A lysine set in a loop between a glycine and an isoleucine marks this site on the target, a bacterial FMN-binding domain-containing protein. Lysine offers a partner two kinds of chemistry, a hydrocarbon stem to lie against and a positively charged tip to pair with. The binder is a minibinder of 78 residues with two helices. All structures and effects on binding described here come from computational prediction, and none from a laboratory measurement.

Target sequence: MQKKIVFSLMAAICLTSTFSWAEVYISAEEAIKQIFPTHQEYKKERHILDHREFEVYSVSKNGELLGRAVVLDERGKIQPITFLVGIDAQGRVLDVYVLEFRDIFGSEIKRRSFLRQFSGKSLKDHIAVGRDIDAVTSATISSQAAASAVKEALRVSEELKKDF

Starting binder: PSKEELEEMDAIFSRILKVLFAILDIVENREMELKVKKEDGIITEEEREEAAILDPIYTELADSFMVVFKMNQAVRAQ

This is the structural model for those sequences.
Amino acid sequence: MQKKIVFSLMAAICLTSTFSWAEVYISAEEAIKQIFPTHQEYKKERHILDHREFEVYSVSKNGELLGRAVVLDERGKIQPITFLVGIDAQGRVLDVYVLEFRDIFGSEIKRRSFLRQFSGKSLKDHIAVGRDIDAVTSATISSQAAASAVKEALRVSEELKKDF
Amino acid sequence: PSKEELEEMDAIFSRILKVLFAILDIVENREMELKVKKEDGIITEEEREEAAILDPIYTELADSFMVVFKMNQAVRAQ
């Protein structure tokens, strides 16, 4: 009986609060400019691998493929983290960016010193926290999410090479 | 709402968050164990089925945590 009144008060308080817990750091377009500074054009397409949808930018100059940027979400501790993984035409990671961080914990993984560890990695590498990737202190889950994002992006890129 | 009412809401939400965080930790630890087994090639078929069940459960628990967390932040902002 009285819990209906308390619930109504709580709902009213929540309705009057417009709180957003997402940090957008960089656009996909700006990240592509950083990774592929000589590009002239890119084409955005959606691809499906293992029932999962990916946004993929094919980046080129003078009709020649420079590489791809794969955008995907990986689960953080509480909420997803949006990554962009730049991959060259040979299937090696060029660089990684966090585009949007919606999680409460582990935003320190956006640091260039951490994300640069993935540069040069390919599908032949472990790409695993505690093996070839050092975690950010107190952000192990988010560090693992980044490694998972890179692995998946490399798999997507490899599948697209078969179609090219 | 009164100061006392806000303190009561904070206590309720904080208690809920504590329980949800503990459950999330339990599920996450099991999911990470199964991921290591998968990478090491020792995961059983029963364990693959378990991982597939745990994934949506974790998602629902994490979404619930975020809802209550936002409510608690709104209460504390008053």

Each step makes one change to the running best and is judged against it. At the outset the running best is the starting binder, whose position on the target cannot be predicted with confidence.

Consider tyrosine in place of Met32, in the binder's first helix. Predicted affinity is neither appreciably raised nor lowered, so methionine stays. The change trades a flexible, nonpolar side chain for a ring with a hydroxyl, but neither version is placed reliably enough to say what either side chain touches.

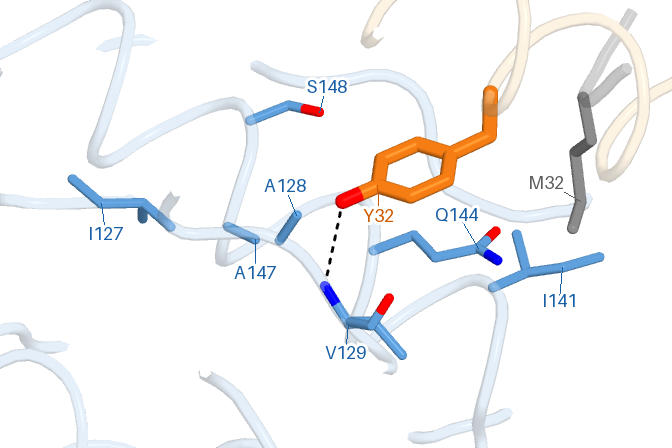
Tyrosine in place of Met32, with the old side chain gray, the new one orange and target residues, including Val129, Gln144 and Ser148, blue. Here and below, any dashes link polar atoms that lie close in one sampled model; the description keeps to bonds found in a majority of the models.

With glutamate in place of Lys38, further along the same helix, modelled binding is essentially unaltered, and the change is not kept. Reversing a charge can matter greatly opposite a charged patch, but with the binder's placement uncertain, no partner can be assigned to either residue.

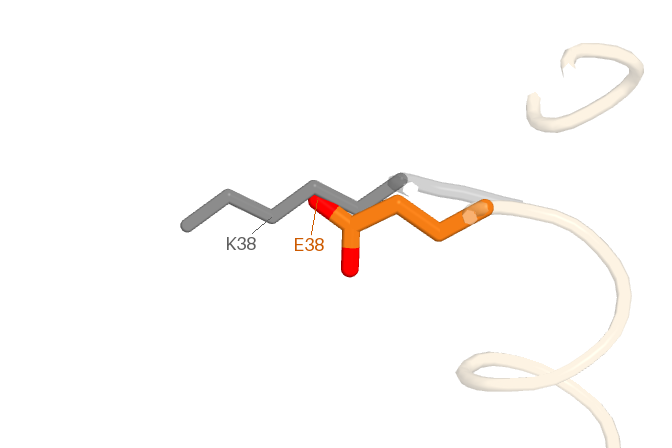
Glutamate in place of Lys38, with no target residue near enough to be drawn.

Next door in the binder, aspartate in place of Glu39 does not noticeably alter computed affinity. The negative charge remains on a side chain one carbon shorter, and the binder still has no dependable position on the target. Glutamate is retained.

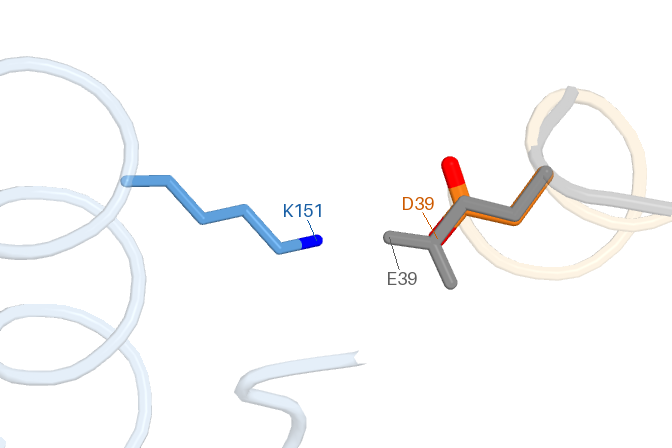
Aspartate in place of Glu39, shown with the target's Lys151.

Turn to glutamine in place of Phe69, in the binder's second helix. The prediction is reduced binding, so phenylalanine stays. An aromatic ring gives way to a polar amide, and the loss of hydrophobic surface is a plausible cause, although neither design supplies trustworthy contacts to confirm it.

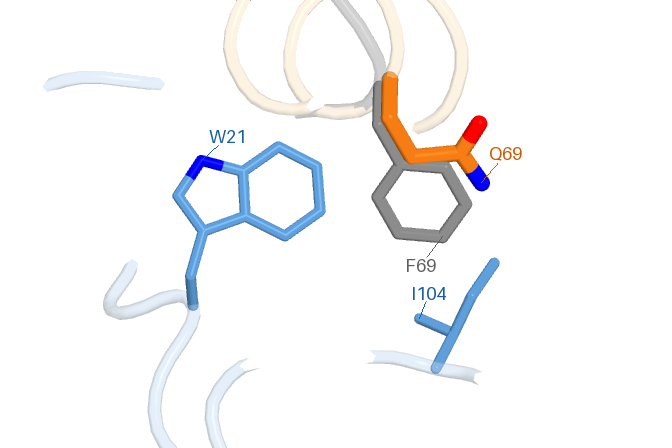
Glutamine in place of Phe69, shown with Trp21 and Ile104 of the target.

It would seem that tyrosine in place of Ala62, also in the second helix, leaves predicted affinity lower. The change is dropped. Alanine fits where little room is available, whereas tyrosine needs a good deal. Crowding is one possible reading, but the binder's placement is unresolved both before and after.

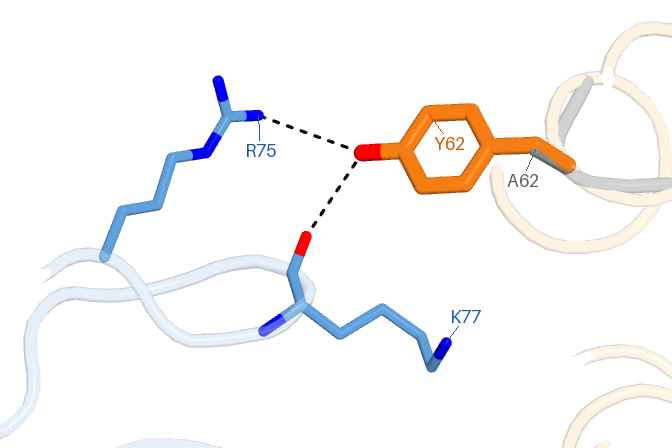
Tyrosine in place of Ala62, with the old binder laid onto the new pose and the target's Arg75 and Lys77 drawn.

Methionine in place of the binder's Ala62 is predicted to disfavor binding, and alanine remains. Again there are no reliable contacts to compare. Still, a rigid ring and a flexible chain have both fared worse than a methyl group, which suggests that added size is the difficulty here.

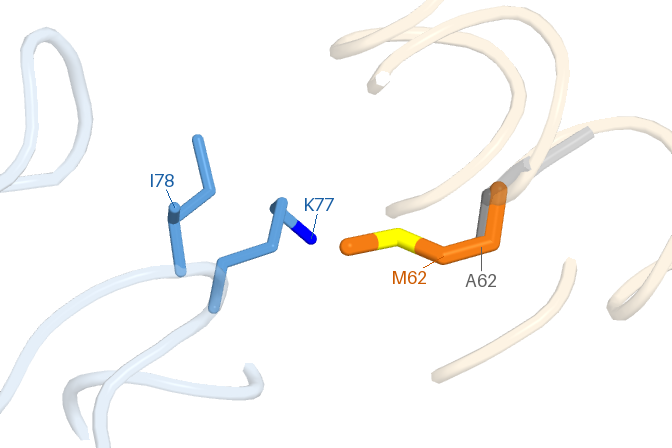
Methionine in place of Ala62, with the old binder overlaid on the new pose beside the target's Lys77 and Ile78.

Consider tryptophan in place of Asp25, in the binder's first helix. Relative to the running best, expected affinity is lowered, and the change is set aside. It removes a negative charge and adds the largest side chain at once. Either could be costly, and without a settled arrangement of the two proteins the effects cannot be separated.

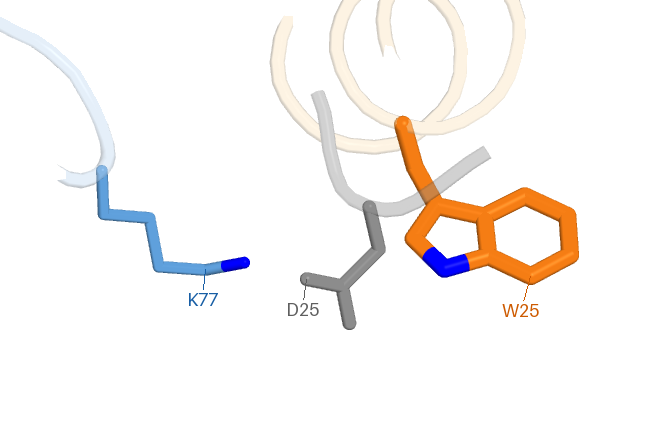
Tryptophan in place of Asp25, shown with the target's Lys77.

With leucine in place of Met9, early in the binder's first helix, predicted binding is much the same, so methionine stays. Both residues are hydrophobic, similar in size and comfortable in a helix. How the binder sits on the target remains unclear.

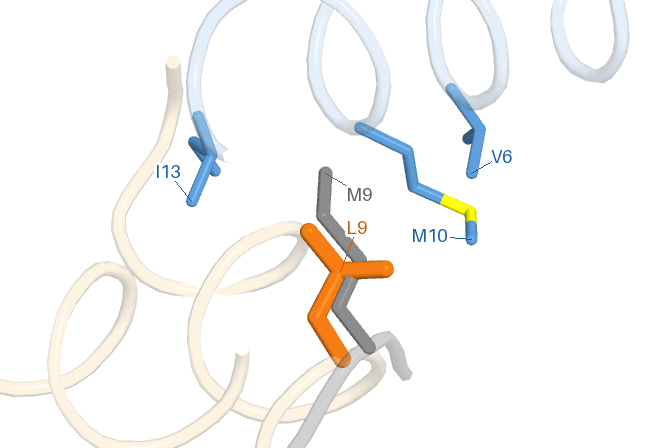
Leucine in place of Met9, shown with Val6, Met10 and Ile13 of the target.

Within the binder's second helix, serine in place of Ala74 makes no real difference to modelled affinity and is not adopted. Serine adds a hydroxyl with little extra bulk, and neither design docks clearly enough to show whether that group has a partner.

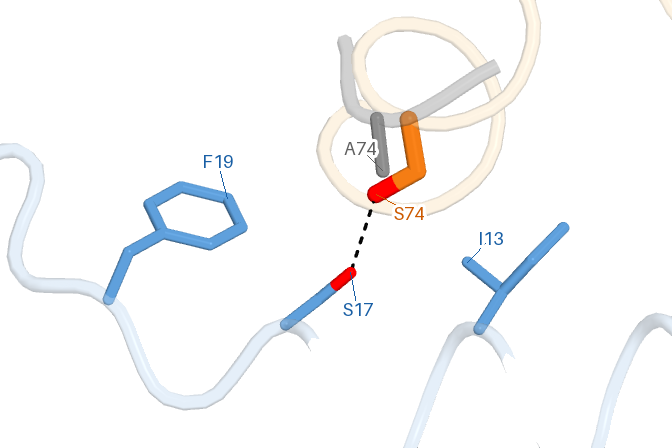
Serine in place of Ala74, shown with the target's Ile13, Ser17 and Phe19.

Take glycine in place of Glu28, in the binder's first helix. The prediction is enhanced binding, and this design becomes the running best. The binder now has a position from which contacts can be read, yet Gly28 itself makes no lasting contact with the target, so contacts do not explain the gain. Glycine usually destabilizes a helix. One inference is that the glutamate's bulk or charge hinders the approach to the target enough for its removal to outweigh that cost.

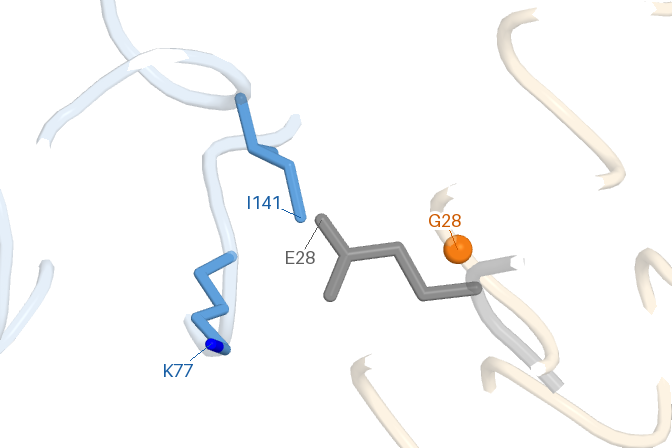
Glycine in place of Glu28, shown with Lys77 and Ile141 of the target.

It would seem that serine in place of Phe21, two turns earlier in the same helix, leaves predicted affinity far higher. The change is carried forward with Gly28. The phenylalanine rests against the target's Lys77 and Phe105, whereas the serine forms a hydrogen bond to Lys77. Elsewhere, the binder's Ala62 loses its contact with the target's Ile78.

The design thus gives up some nonpolar contact and still improves greatly. The lysine's loop probably suits a small polar neighbor better than a bulky ring, though the new hydrogen bond and the smaller size arrive together and either may contribute. A residue that touches the target is not necessarily the best one for its position.

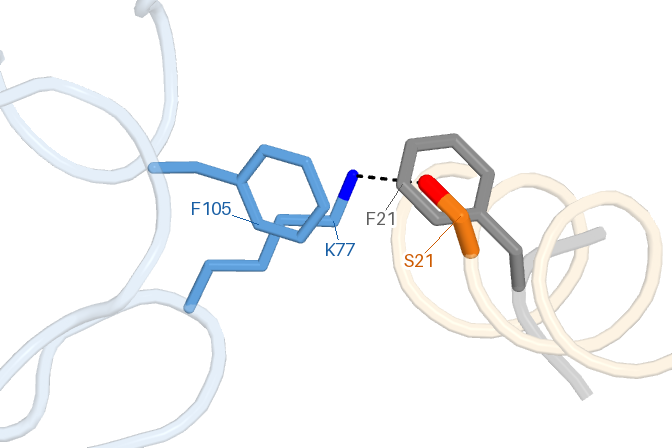
Serine in place of Phe21, shown with the target's Lys77 and Phe105.

Aspartate in place of Glu39, now in a binder carrying Ser21 and Gly28, has a roughly neutral influence on computed binding. Glutamate stays. Both acids form a salt bridge from the end of the first helix to Lys151, in a helix of the target. The long, flexible lysine can presumably accommodate either length.

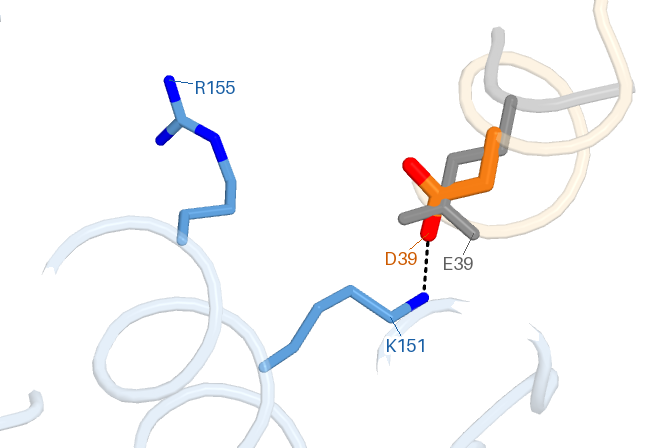
Aspartate in place of Glu39, shown with Lys151 and Arg155 of the target.

Consider alanine in place of Asn29, in the binder's first helix. Predicted affinity is about level with the running best, which keeps its asparagine. Neither side chain engages the target consistently in this setting, so there seems to be little to lose, and alanine's greater preference for helices brings no evident benefit.

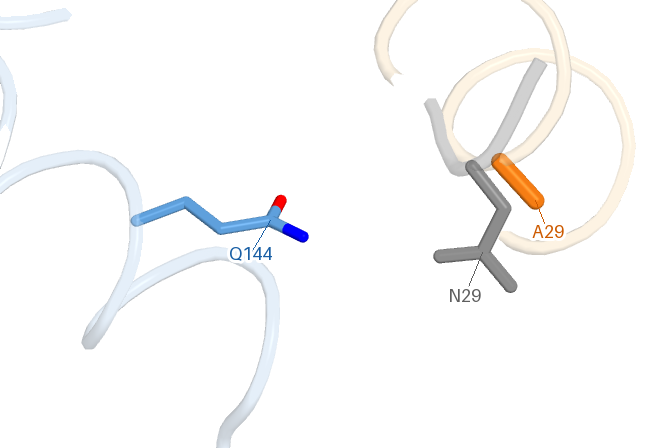
Alanine in place of Asn29, shown with the target's Gln144.

With tyrosine in place of Met32, this time alongside Ser21 and Gly28, modelled binding is greatly enhanced, and the design becomes the running best. Methionine lies against Gln144 in a target helix. Tyrosine keeps that contact and also reaches Val129 in a target loop, packing against it and forming a hydrogen bond to its backbone. The binder's Asn29 gains a hydrogen bond to Gln144, while its Lys70 loses contact with the target's Trp21.

Tyrosine appears to suit this spot because its ring can span helix and loop while its hydroxyl offers a partner to the backbone. The same change has little effect on the starting binder, so its value depends on Ser21, Gly28 or both, perhaps because the helix must be seated before the ring can be useful.

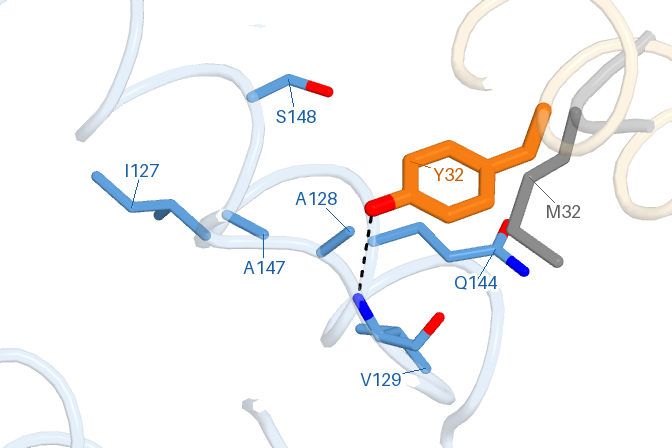
Tyrosine in place of Met32, among target residues including Ile127, Val129, Gln144 and Ala147.

Within the binder's second helix, tyrosine in place of Phe69 does not appreciably alter expected affinity, and it is not kept. Phenylalanine touches the target's Trp21 and Ile104, while tyrosine retains only Ile104, and the binder's Gln73 also parts from Trp21. Set beside the poorer result for glutamine, this suggests that an aromatic ring is the useful feature, though glutamine was tested in the starting binder.

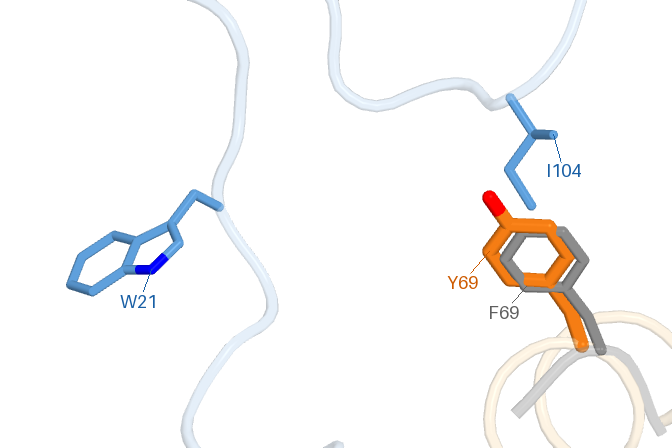
Tyrosine in place of Phe69, shown with the target's Trp21 and Ile104.

Look at glutamate in place of Asp40, at the end of the binder's first helix. The prediction is little or no effect on binding, so aspartate stays. Both form a salt bridge with the target's Arg131, and the longer glutamate adds a hydrogen bond to His126 in the same loop. The binder's Gln73, meanwhile, loses touch with the target's Trp21. The gain and loss may cancel, or the extra bond may be worth little in competition with water.

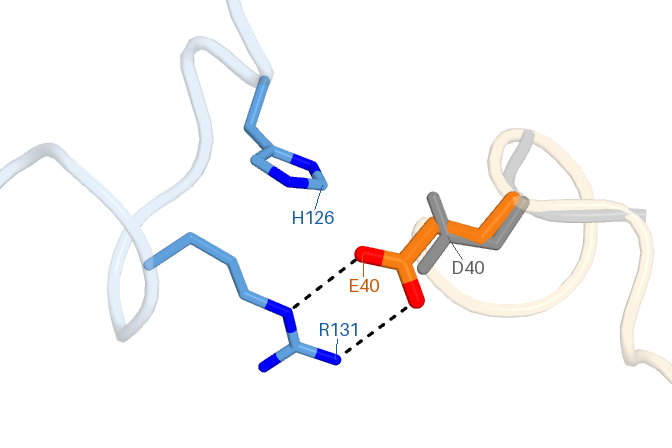
Glutamate in place of Asp40, shown with His126 and Arg131 of the target.

It would seem that methionine in place of Gln73, in the binder's second helix, leaves predicted affinity about where it is. Glutamine is retained. Either side chain leans on the target's Trp21, and with the change the binder's Met66 touches that tryptophan too. More hydrophobic contact around this ring apparently adds little.

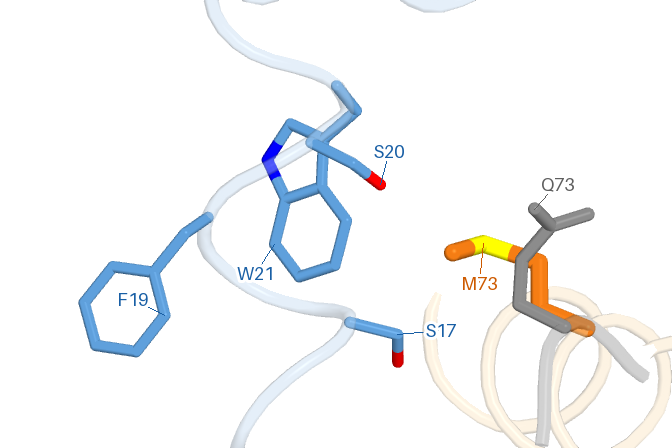
Methionine in place of Gln73, shown with the target's Ser17, Phe19, Ser20 and Trp21.

The best design overall carries serine in place of Phe21, glycine in place of Glu28 and tyrosine in place of Met32. It is predicted to bind far better than the starting binder, and its interface is modelled with confidence.

Final binder: PSKEELEEMDAIFSRILKVLSAILDIVGNREYELKVKKEDGIITEEEREEAAILDPIYTELADSFMVVFKMNQAVRAQ

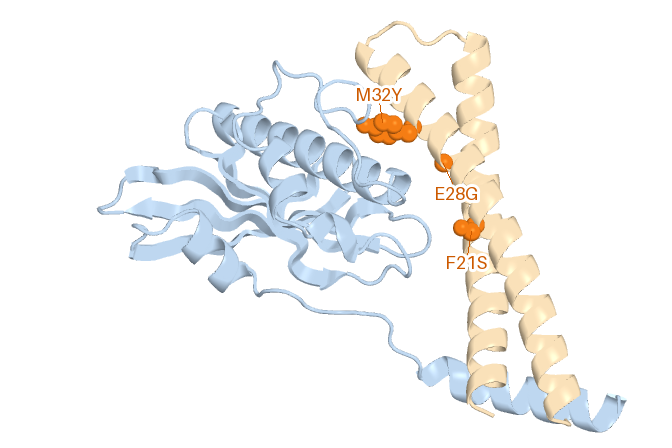
The whole final complex, with the target pale blue, the binder pale orange and the side chains that differ from the start as orange spheres.

The predictions favor a binder that surrounds the target's Lys77 with complementary partners. In the binder, Ser21 forms hydrogen bonds to it through both side chain and backbone, Asp25 makes a salt bridge, and Tyr58 lies against it while bonding to its backbone. That salt bridge may explain in hindsight why tryptophan fares worse at position 25. Further along the first helix, the predictions prefer glycine to glutamate at 28 and, with Ser21 and Gly28 present, tyrosine at 32 to span the target's Val129 and Gln144.

Polar contacts extend this core. The binder's Glu31 and Asp55 pair with the target's Arg75, Glu39 with Lys151 and Asp40 with Arg131, and either acid serves at 39 or 40. The binder's Asn29 and Lys35 form hydrogen bonds to the target's Gln144 and Ser148, respectively. Nonpolar contact comes largely from the binder's Phe65, Met66 and Phe69, which together cover the target's Ile78, Ile104, Phe105 and Trp21, while the binder's Met9 meets the target's Leu9. Several of these positions are never varied, so their roles rest on modelled contacts alone.

The things to avoid in the binder appear to be a bulky ring at 21 or 25, glutamate at 28, a large side chain at 62 and loss of the ring at 69. For this target, the predictions favor small polar partners beside the loop lysine, a tyrosine reaching the backbone of Val129, acids opposite the basic residues and a hydrophobic face on the second helix.